The target was a hydrogenase maturation protease from Acidithiobacillus. Its site was a largely helical surface, where a patch of leucine, valine and methionine side chains lay beside acidic residues.

The target sequence: MGSILVLGLGNVLQGDDGVGVHIVRWLAGQAPMTGVTILDGGTIGASLLVELEGVDALLVADAVESGREAGQVTLFQGEAMDRLLTRPRAGSVHEAGLAELLDMARLLGCLPARRALLGIQPQTIAWGDALSPPLARSLPEAGYRARALLEEWRREDA

The starting design, a minibinder of 79 residues: MRRRRLHRIHSLYRPQELGGRKYLNVFIIKAFDEEDDDGKVRRAYDITKYTFEIRNDEEEEEALEEMERLLEEAERRAR

This is the structural model for those sequences.
């Protein structure tokens, strides 16, 4: 049986830093998808290892500082995700924690073979519980792209 | 009452560069099989992170030796 995990990262009290959590909340408000578990990962790193047990596909949603236009949605699949997370310049604290988590998963033999990072370029990371306007406008696009990938993965498991 | 049984201890290290300084992050990962009150067994993890600032090759070697010592101590305590 295929198992798909969607993990939203970030702090919703730090403006755009919470966009990953907003995306998974958006997904949770849509029609449910059999075989897909949606989890708010917050900023917790290593405790998420147990959640990867038996997971065939992992989608992570997070703010990604990449020099793009604010609100731009980018999907990094497989090797592209791995390269982003191992780049010399740290993007964010959760990117570092995610890289650590995935390296531990690889060591333990539970790294999902299908894995992707849905990254949204932040505008403002500061105290506050609201997304900046460009990220708020991009939220449905991010949610739709996430759902499209999850449906593709579900078809592969059928 | 929960019971924990150590399954395996792993170690992992990851170099990191931050603010022009180099670090070695070392992780000791203890994997347990944990039985809940219903008798169901689940995997659990205790992870300890050690961070060493690395200014030269000698300090990197010392950090790796310390990682081996920490792993040996963790294994000894598990017996």
């Amino acid at each position: 049986m295929g198992s798909i995990l969607v993990l939203g990262l970030g702090n919703v009290l730090q403006g755009d830093d919470g966009v990953g959590v907003h995306i998974v909340r958006w997904l949770a408000g849509q029609a449910p998808m059999t075989g897909v578990t949606i989890l708010d990962g917050g900023t917790i790193g290593a405790s998420l290892l147990v959640e990867l047990e038996g997971v065939d596909a992992l989608l992570v949603a997070d703010a990604v500082e990449s020099g793009r236009e604010a609100g731009q949605v980018t999907l990094f699949q497989g090797e592209a995700m791995d390269r982003l997370l191992t780049r010399p310049r740290a993007g964010s604290v959760h990117e570092a924690g995610l890289a650590e988590l995935l390296d531990m998963a690889r060591l333990l033999g539970c790294l999902p073979a299908r894995r992707a990072l849905l990254g949204i370029q932040p505008q403002t990371i500061a105290w506050g519980d609201a997304l900046s306007p460009p990220l708020a406008r991009s939220l449905p696009e991010a949610g739709y792209r996430a759902r499209a990938l999850l449906e593709e993965w579900r078809r592969e498991d059928a | 009452m929960r019971r924990r049984r150590l399954h395996r201890i792993h170690s992992l290290y990851r170099p990191q560069e931050l603010g022009g300084r180099k670090y070695l992050n070392v992780f000791i990962i203890k994997a347990f099989d944990e039985e809940d009150d219903d008798g169901k067994v689940r995997r659990a993890y205790d992870i300890t992170k050690y961070t060493f600032e690395i200014r030269n090759d000698e300090e990197e070697e010392e950090a790796l030796e310390e990682m081996e010592r920490l792993l040996e101590e963790a294994e000894r305590r598990a017996r």

Every structure and verdict here came from computation, and none from measurement.

The binder began with three strands laid across the site. Its H10, L12, I29, Y45 and I47 covered the hydrophobic patch, while its R14, R43 and K49 met the target's D103, E53 and E100, respectively. Each trial made replacements in the running best, and they were carried forward only if the design improved.

The first trial changed R to F at position 14 and F to I at position 27. For the binder in complex with the target, this was predicted to be a strongly affinity-reducing change. Binder R14 had formed a salt bridge with target D103, and binder F27 had rested against target E100. The variant could not be placed reliably on the target. Losing a positive charge beside two acids was a plausible cause, though either replacement could have contributed.

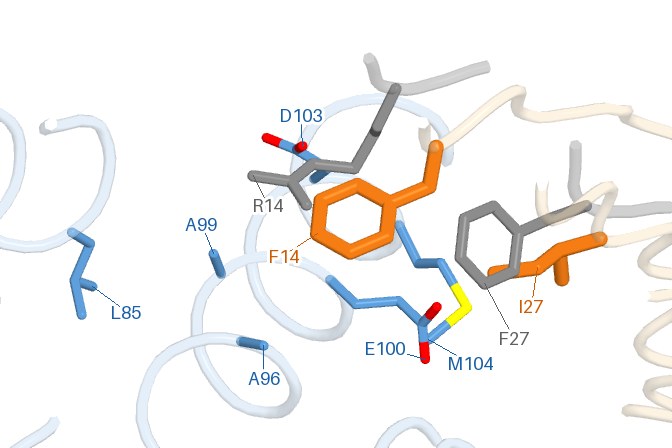
R to F at position 14 and F to I at position 27, with old side chains gray, new ones orange, and target residues, including E100 and D103, blue. In every panel, a dashed line is a polar contact in that particular model; the text goes by what most predictions agree on, which may be fewer bonds.

Next came H to V at position 10 and A to V at position 74. The computed verdict was an improved binder, which became the running best. H10 had touched target L107 and L108; V10 touched L108, and position 74 made no lasting contact either way. Elsewhere, binder R8 reached target L108, binder I47 reached target L49, and binder R14 added a salt bridge to target E100. A nonpolar valine may have suited the leucines, but it was never tried alone.

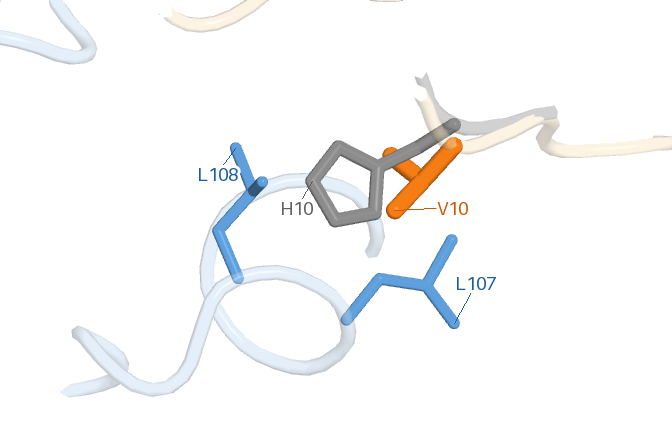
H to V at position 10, beside target L107 and L108.

Trial three changed R to W at position 14 and I to M at position 29. Predicted affinity declined steeply from the running best. R14 had paired with both E100 and D103 of the target, and I29 had sat against target M104. No dependable complex emerged. Tryptophan could not supply those salt bridges, and flexible methionine may have fitted less well than isoleucine.

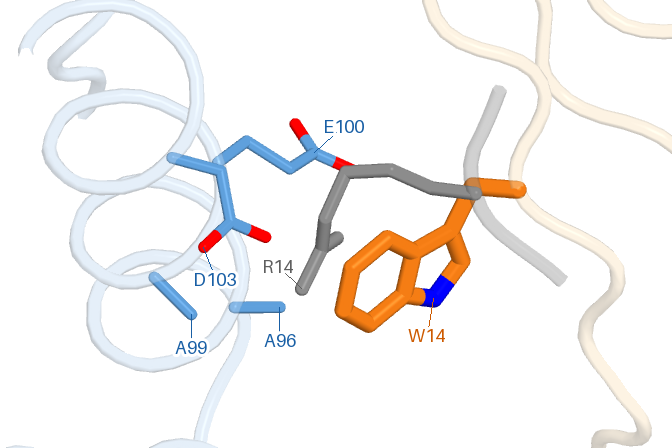
R to W at position 14, near target A99, E100 and D103.

With R to E at position 42 and R to F at position 43 applied, binding was expected to be reduced. Position 42 had no stable contact before or after. F43 still lay against target E53, but binder I47 lost target L49. Removing positive charge near a target glutamate may have been the cost.

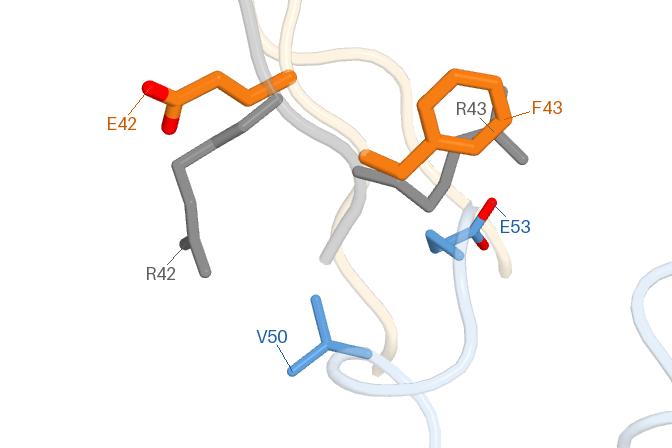
R to E at position 42 and R to F at position 43, with target V50 and E53.

Once R to E at position 8 and Q to V at position 16 were included, the binder was predicted to outbind the running best, and both replacements stayed. E8 only grazed target L108, where R8 had packed, and V16 brushed target A90 and A96, where Q16 had held nothing. Next door, binder E17 gained a salt bridge to target R89 and a backbone hydrogen bond to target A90, while binder L18 met target S92. This hold on a target loop may have outweighed the loss of binder R14's bridge to target E100.

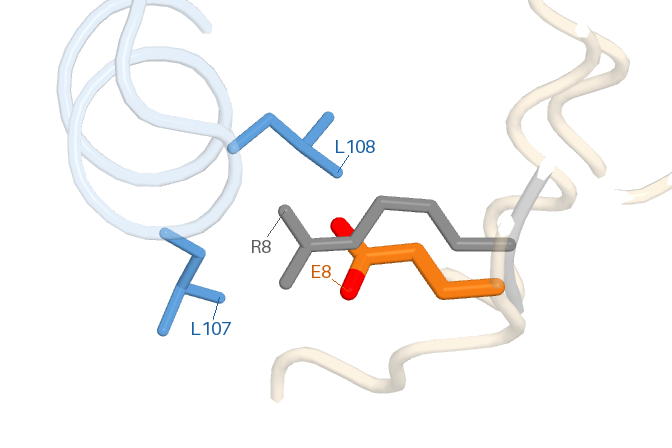
R to E at position 8, near target L107 and L108.

Versus the running best, I to A at position 29 with Y to S at position 45 bound far worse in the prediction. I29 had contacted target M104 and L108, while Y45 had spanned target L49, V50 and L108 and hydrogen-bonded to E53. The variant had no trustworthy placement. Two much smaller side chains probably hollowed out the hydrophobic center.

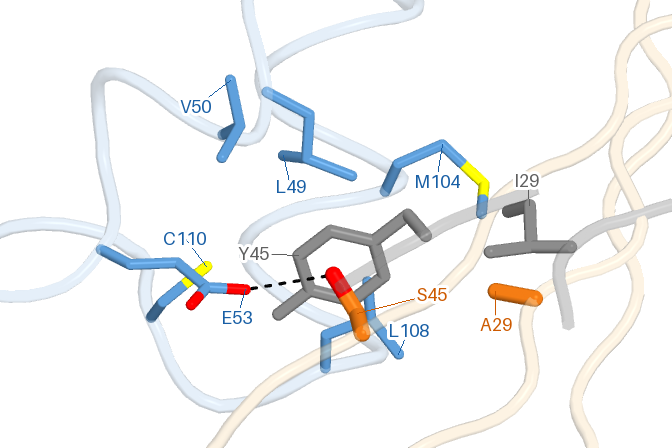
I to A at position 29 and Y to S at position 45, facing target L49, E53, M104 and L108.

Trial seven combined R to F at position 14 with E to K at position 17, a change modelled as sharply affinity-reducing. F14 still touched target E100 and D103, but without arginine's salt bridge. K17 only skimmed target R89 and A90, which E17 had gripped, and binder V10, L12 and Y45 also lost contacts. Both replacements undid a charge pair, and lysine was presumably repelled by the target arginine.

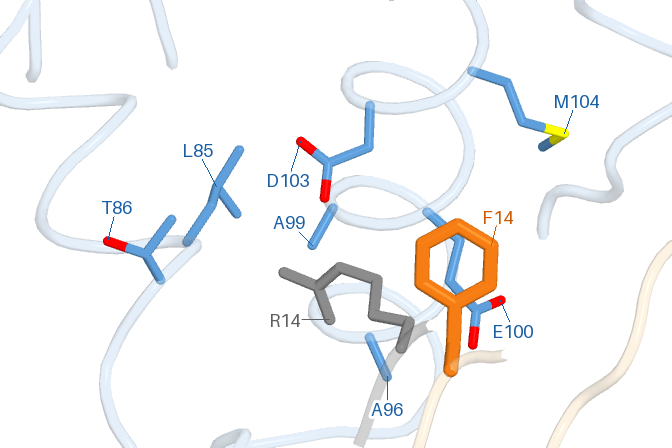
R to F at position 14, beside target A99, E100 and D103.

For I to L at position 29 with Y to L at position 45, the computed verdict was a severely impaired binder. The old residues had together covered target L49, V50, M104 and L108; the new ones yielded no convincing complex. Hydrophobicity alone was apparently insufficient, since leucine branched differently from isoleucine and lacked the tyrosine hydroxyl suited to target E53.

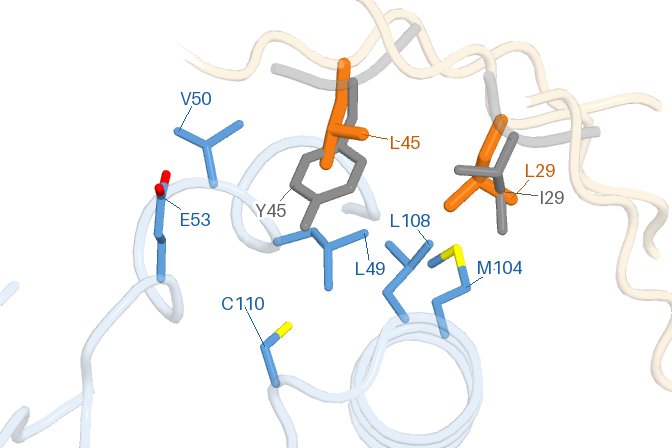
I to L at position 29 and Y to L at position 45, with target L49, E53, M104 and L108.

Trial nine changed V to Y at position 26 and T to S at position 51. Predicted affinity improved over the running best, so the pair was carried forward. Neither position held a steady contact before or after, and binder I29 lost target L108. The contacts did not explain this gain.

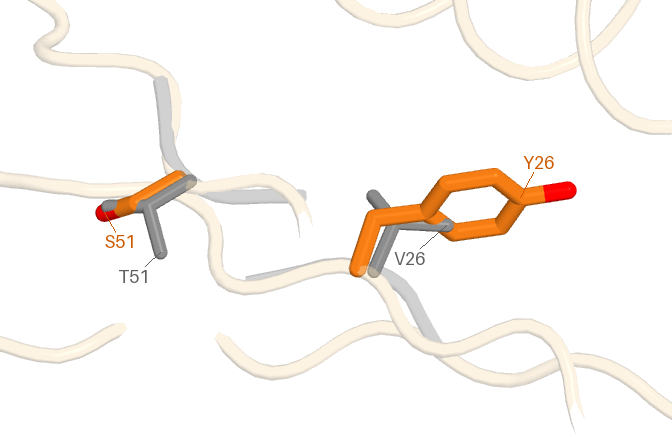
V to Y at position 26 and T to S at position 51, with no target residue near enough to show.

With L to Y at position 18 and I to L at position 29 applied, modelled binding was greatly reduced. L18 had touched target S92 and V93, whereas Y18 kept only V93. Position 29 retained target M104. The bulkier ring may have fitted the loop poorly, or leucine's shape may have disturbed the center; the trial could not separate them.

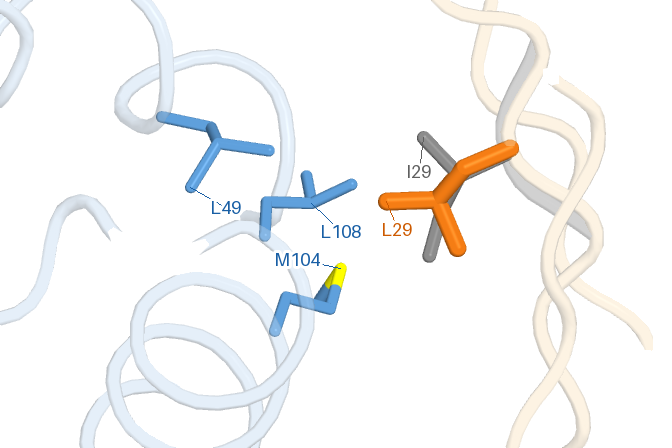
I to L at position 29, among target L49, M104 and L108.

Carrying L to M at position 12 and I to Y at position 47, the binder was expected to underperform the running best by a wide margin. M12 kept leucine's partners, target D103, M104 and L107. Y47 kept target A46 but traded L49 and M104 for G45. That lost hydrophobic packing made position 47 the likelier cause, though not a proven one.

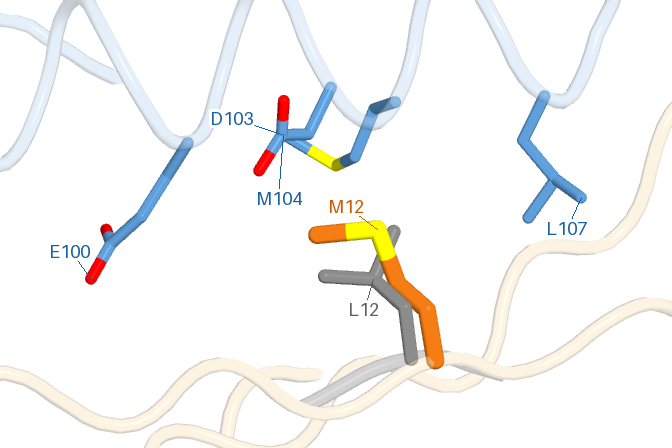
L to M at position 12, against target D103, M104 and L107.

Compared with the running best, E to K at position 17 plus I to T at position 47 was predicted to bind much worse. K17 lost the salt bridge to target R89 and a backbone hydrogen bond to target P88. T47, smaller and more polar than isoleucine, kept target A46 but let go of L49 and M104. Both the loop contact and the hydrophobic center seemed to suffer.

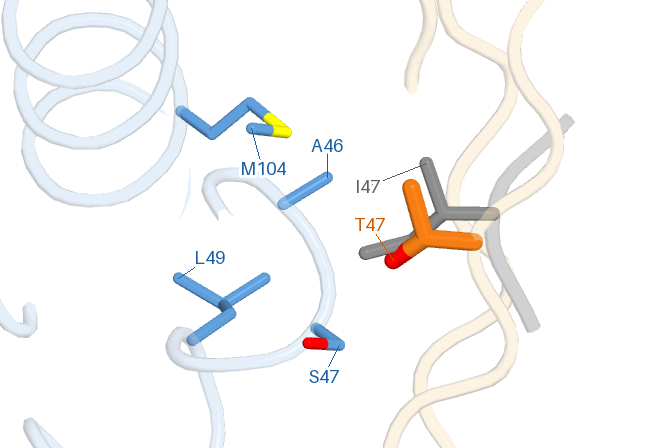
I to T at position 47, near target A46, L49 and M104.

Trial thirteen, D to E at position 37 with R to K at position 42, was computed to be roughly affinity-neutral and was not kept. Both replacements preserved charge, at positions with no persistent target contact before or after.

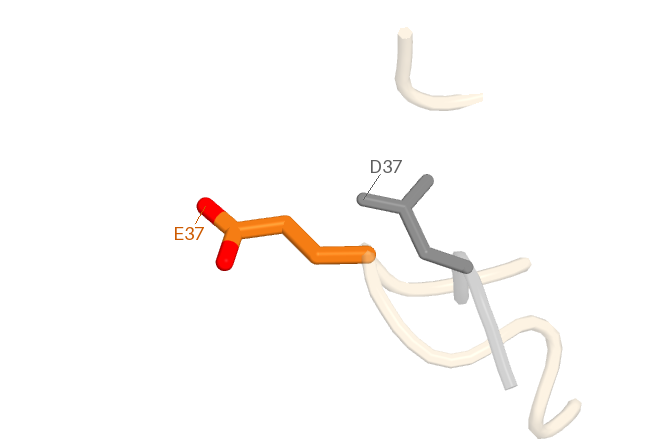
D to E at position 37, with no target residue close enough to draw.

For I to E at position 29 with I to L at position 47, the predicted verdict was a greatly impaired binder. Both isoleucines had touched target M104, and I47 also target A46 and L49. No reliable bound arrangement remained. Burying a carboxylate in that nonpolar patch was probably costly, although the leucine may have contributed.

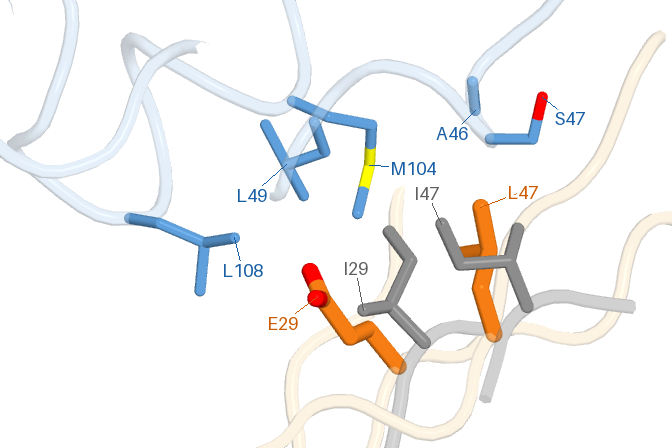
I to E at position 29 and I to L at position 47, with target A46, L49 and M104.

Then came H to K at position 7 and A to V at position 31. Predicted affinity rose, giving a new running best. Position 7 made no regular contact in either form. V31, unlike alanine, lightly touched target L108, and binder I29 regained that same leucine. Fuller packing there was a possible explanation.

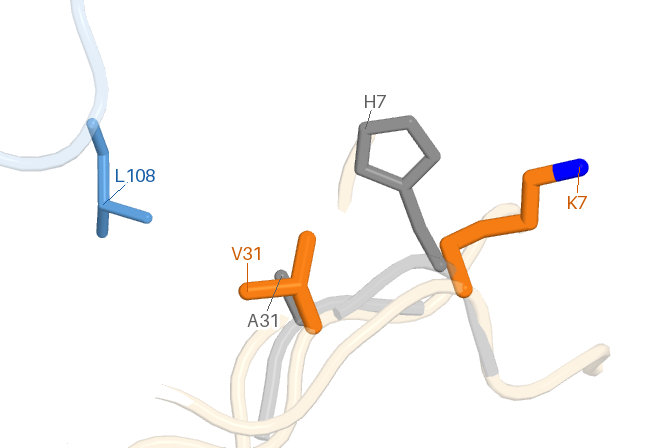
H to K at position 7 and A to V at position 31, with target L108.

With V to M at position 10 and R to Y at position 43 in place, binding was expected to fall sharply. M10 kept valine's contacts with target L107 and L108, but Y43 scarcely reached target E53, against which arginine had rested. As with phenylalanine earlier, losing the positive charge may have mattered, though methionine's length could also have hurt.

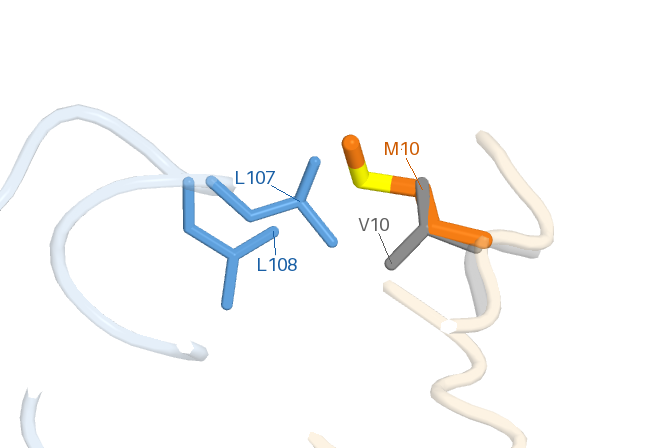
V to M at position 10, beside target L107 and L108.

With E to D at position 17 and V to A at position 31 included, the binder was predicted to track the running best closely, and neither was kept. D17 lost the backbone hydrogen bond to target P88, but retained the one to A90 and formed a salt bridge with R89. Binder positions 29 and 31 lost target L108, and binder L18 lost target A90. The charge pair may have offset those losses.

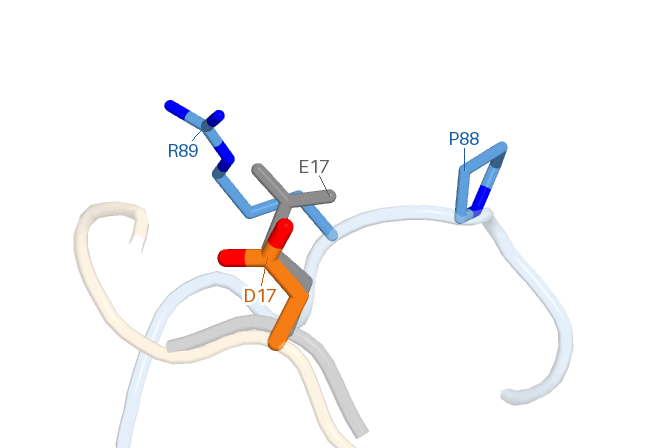
E to D at position 17, beside target P88 and R89.

Versus the running best, F to Y at position 27 with I to V at position 29 was modelled to bind worse. Y27 kept target E100 and M104, adding contact with A46 and a hydrogen bond to E100. The shorter V29 kept target M104 but lost L108. Perhaps the new hydrogen bond could not repay the lost packing, or the cost of burying a hydroxyl.

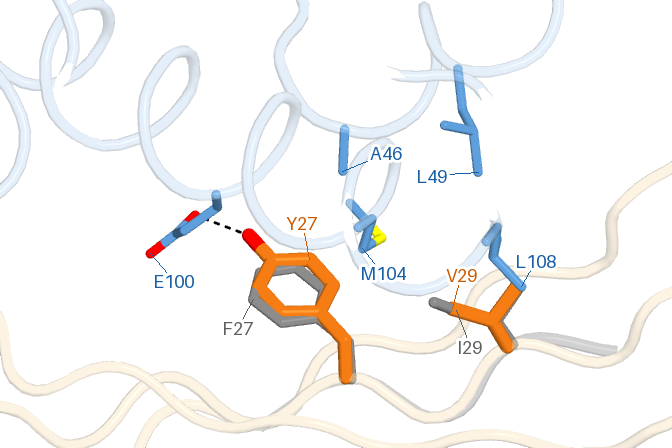
F to Y at position 27 and I to V at position 29, with target A46, E100, M104 and L108.

The best design overall was therefore the one from trial fifteen, predicted to bind far better than the start and with a confidently modelled interface. It carried K7, E8, V10, V16, Y26, V31, S51 and V74.

Its sequence: MRRRRLKEIVSLYRPVELGGRKYLNYFIIKVFDEEDDDGKVRRAYDITKYSFEIRNDEEEEEALEEMERLLEEVERRAR

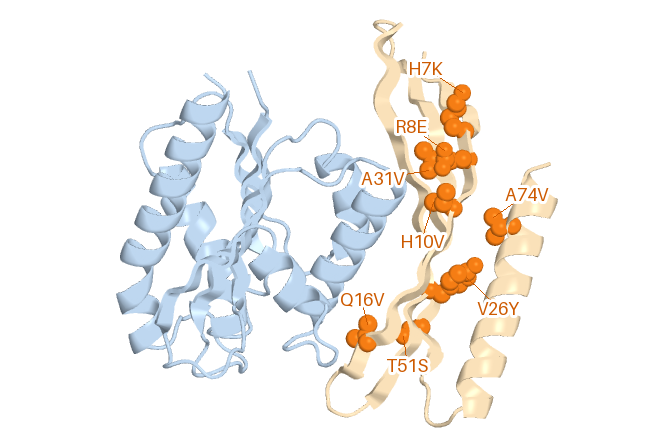
The final complex, with the target pale blue, the binder pale orange, and side chains that differ from the start as orange spheres.

So what did this target want? Replacements always came in pairs, so lessons about single positions remained inferences. The predictions favored a closely fitted hydrophobic center: aliphatic V10, L12, I29 and I47 and aromatic F27 and Y45 on the binder, covering the target's A46, L49, V50, M104, L107 and L108, with the tyrosine also hydrogen-bonding to target E53.

Around that center they favored complementary charge, with binder R14 at target D103, binder R43 at target E53, and binder K49, joined by a hydrogen bond from N25, at target E100. Along the target's loop they favored an acid at binder position 17, facing target R89 and pairing with the nearby backbone, and a leucine at position 18.

They disfavored designs with aromatics in place of the binder's R14 or R43, lysine at position 17, or a new size, shape or polarity at positions 29, 45 and 47. The predicted gains came from replacements at or beyond the rim of the interface, which left those central side chains in place.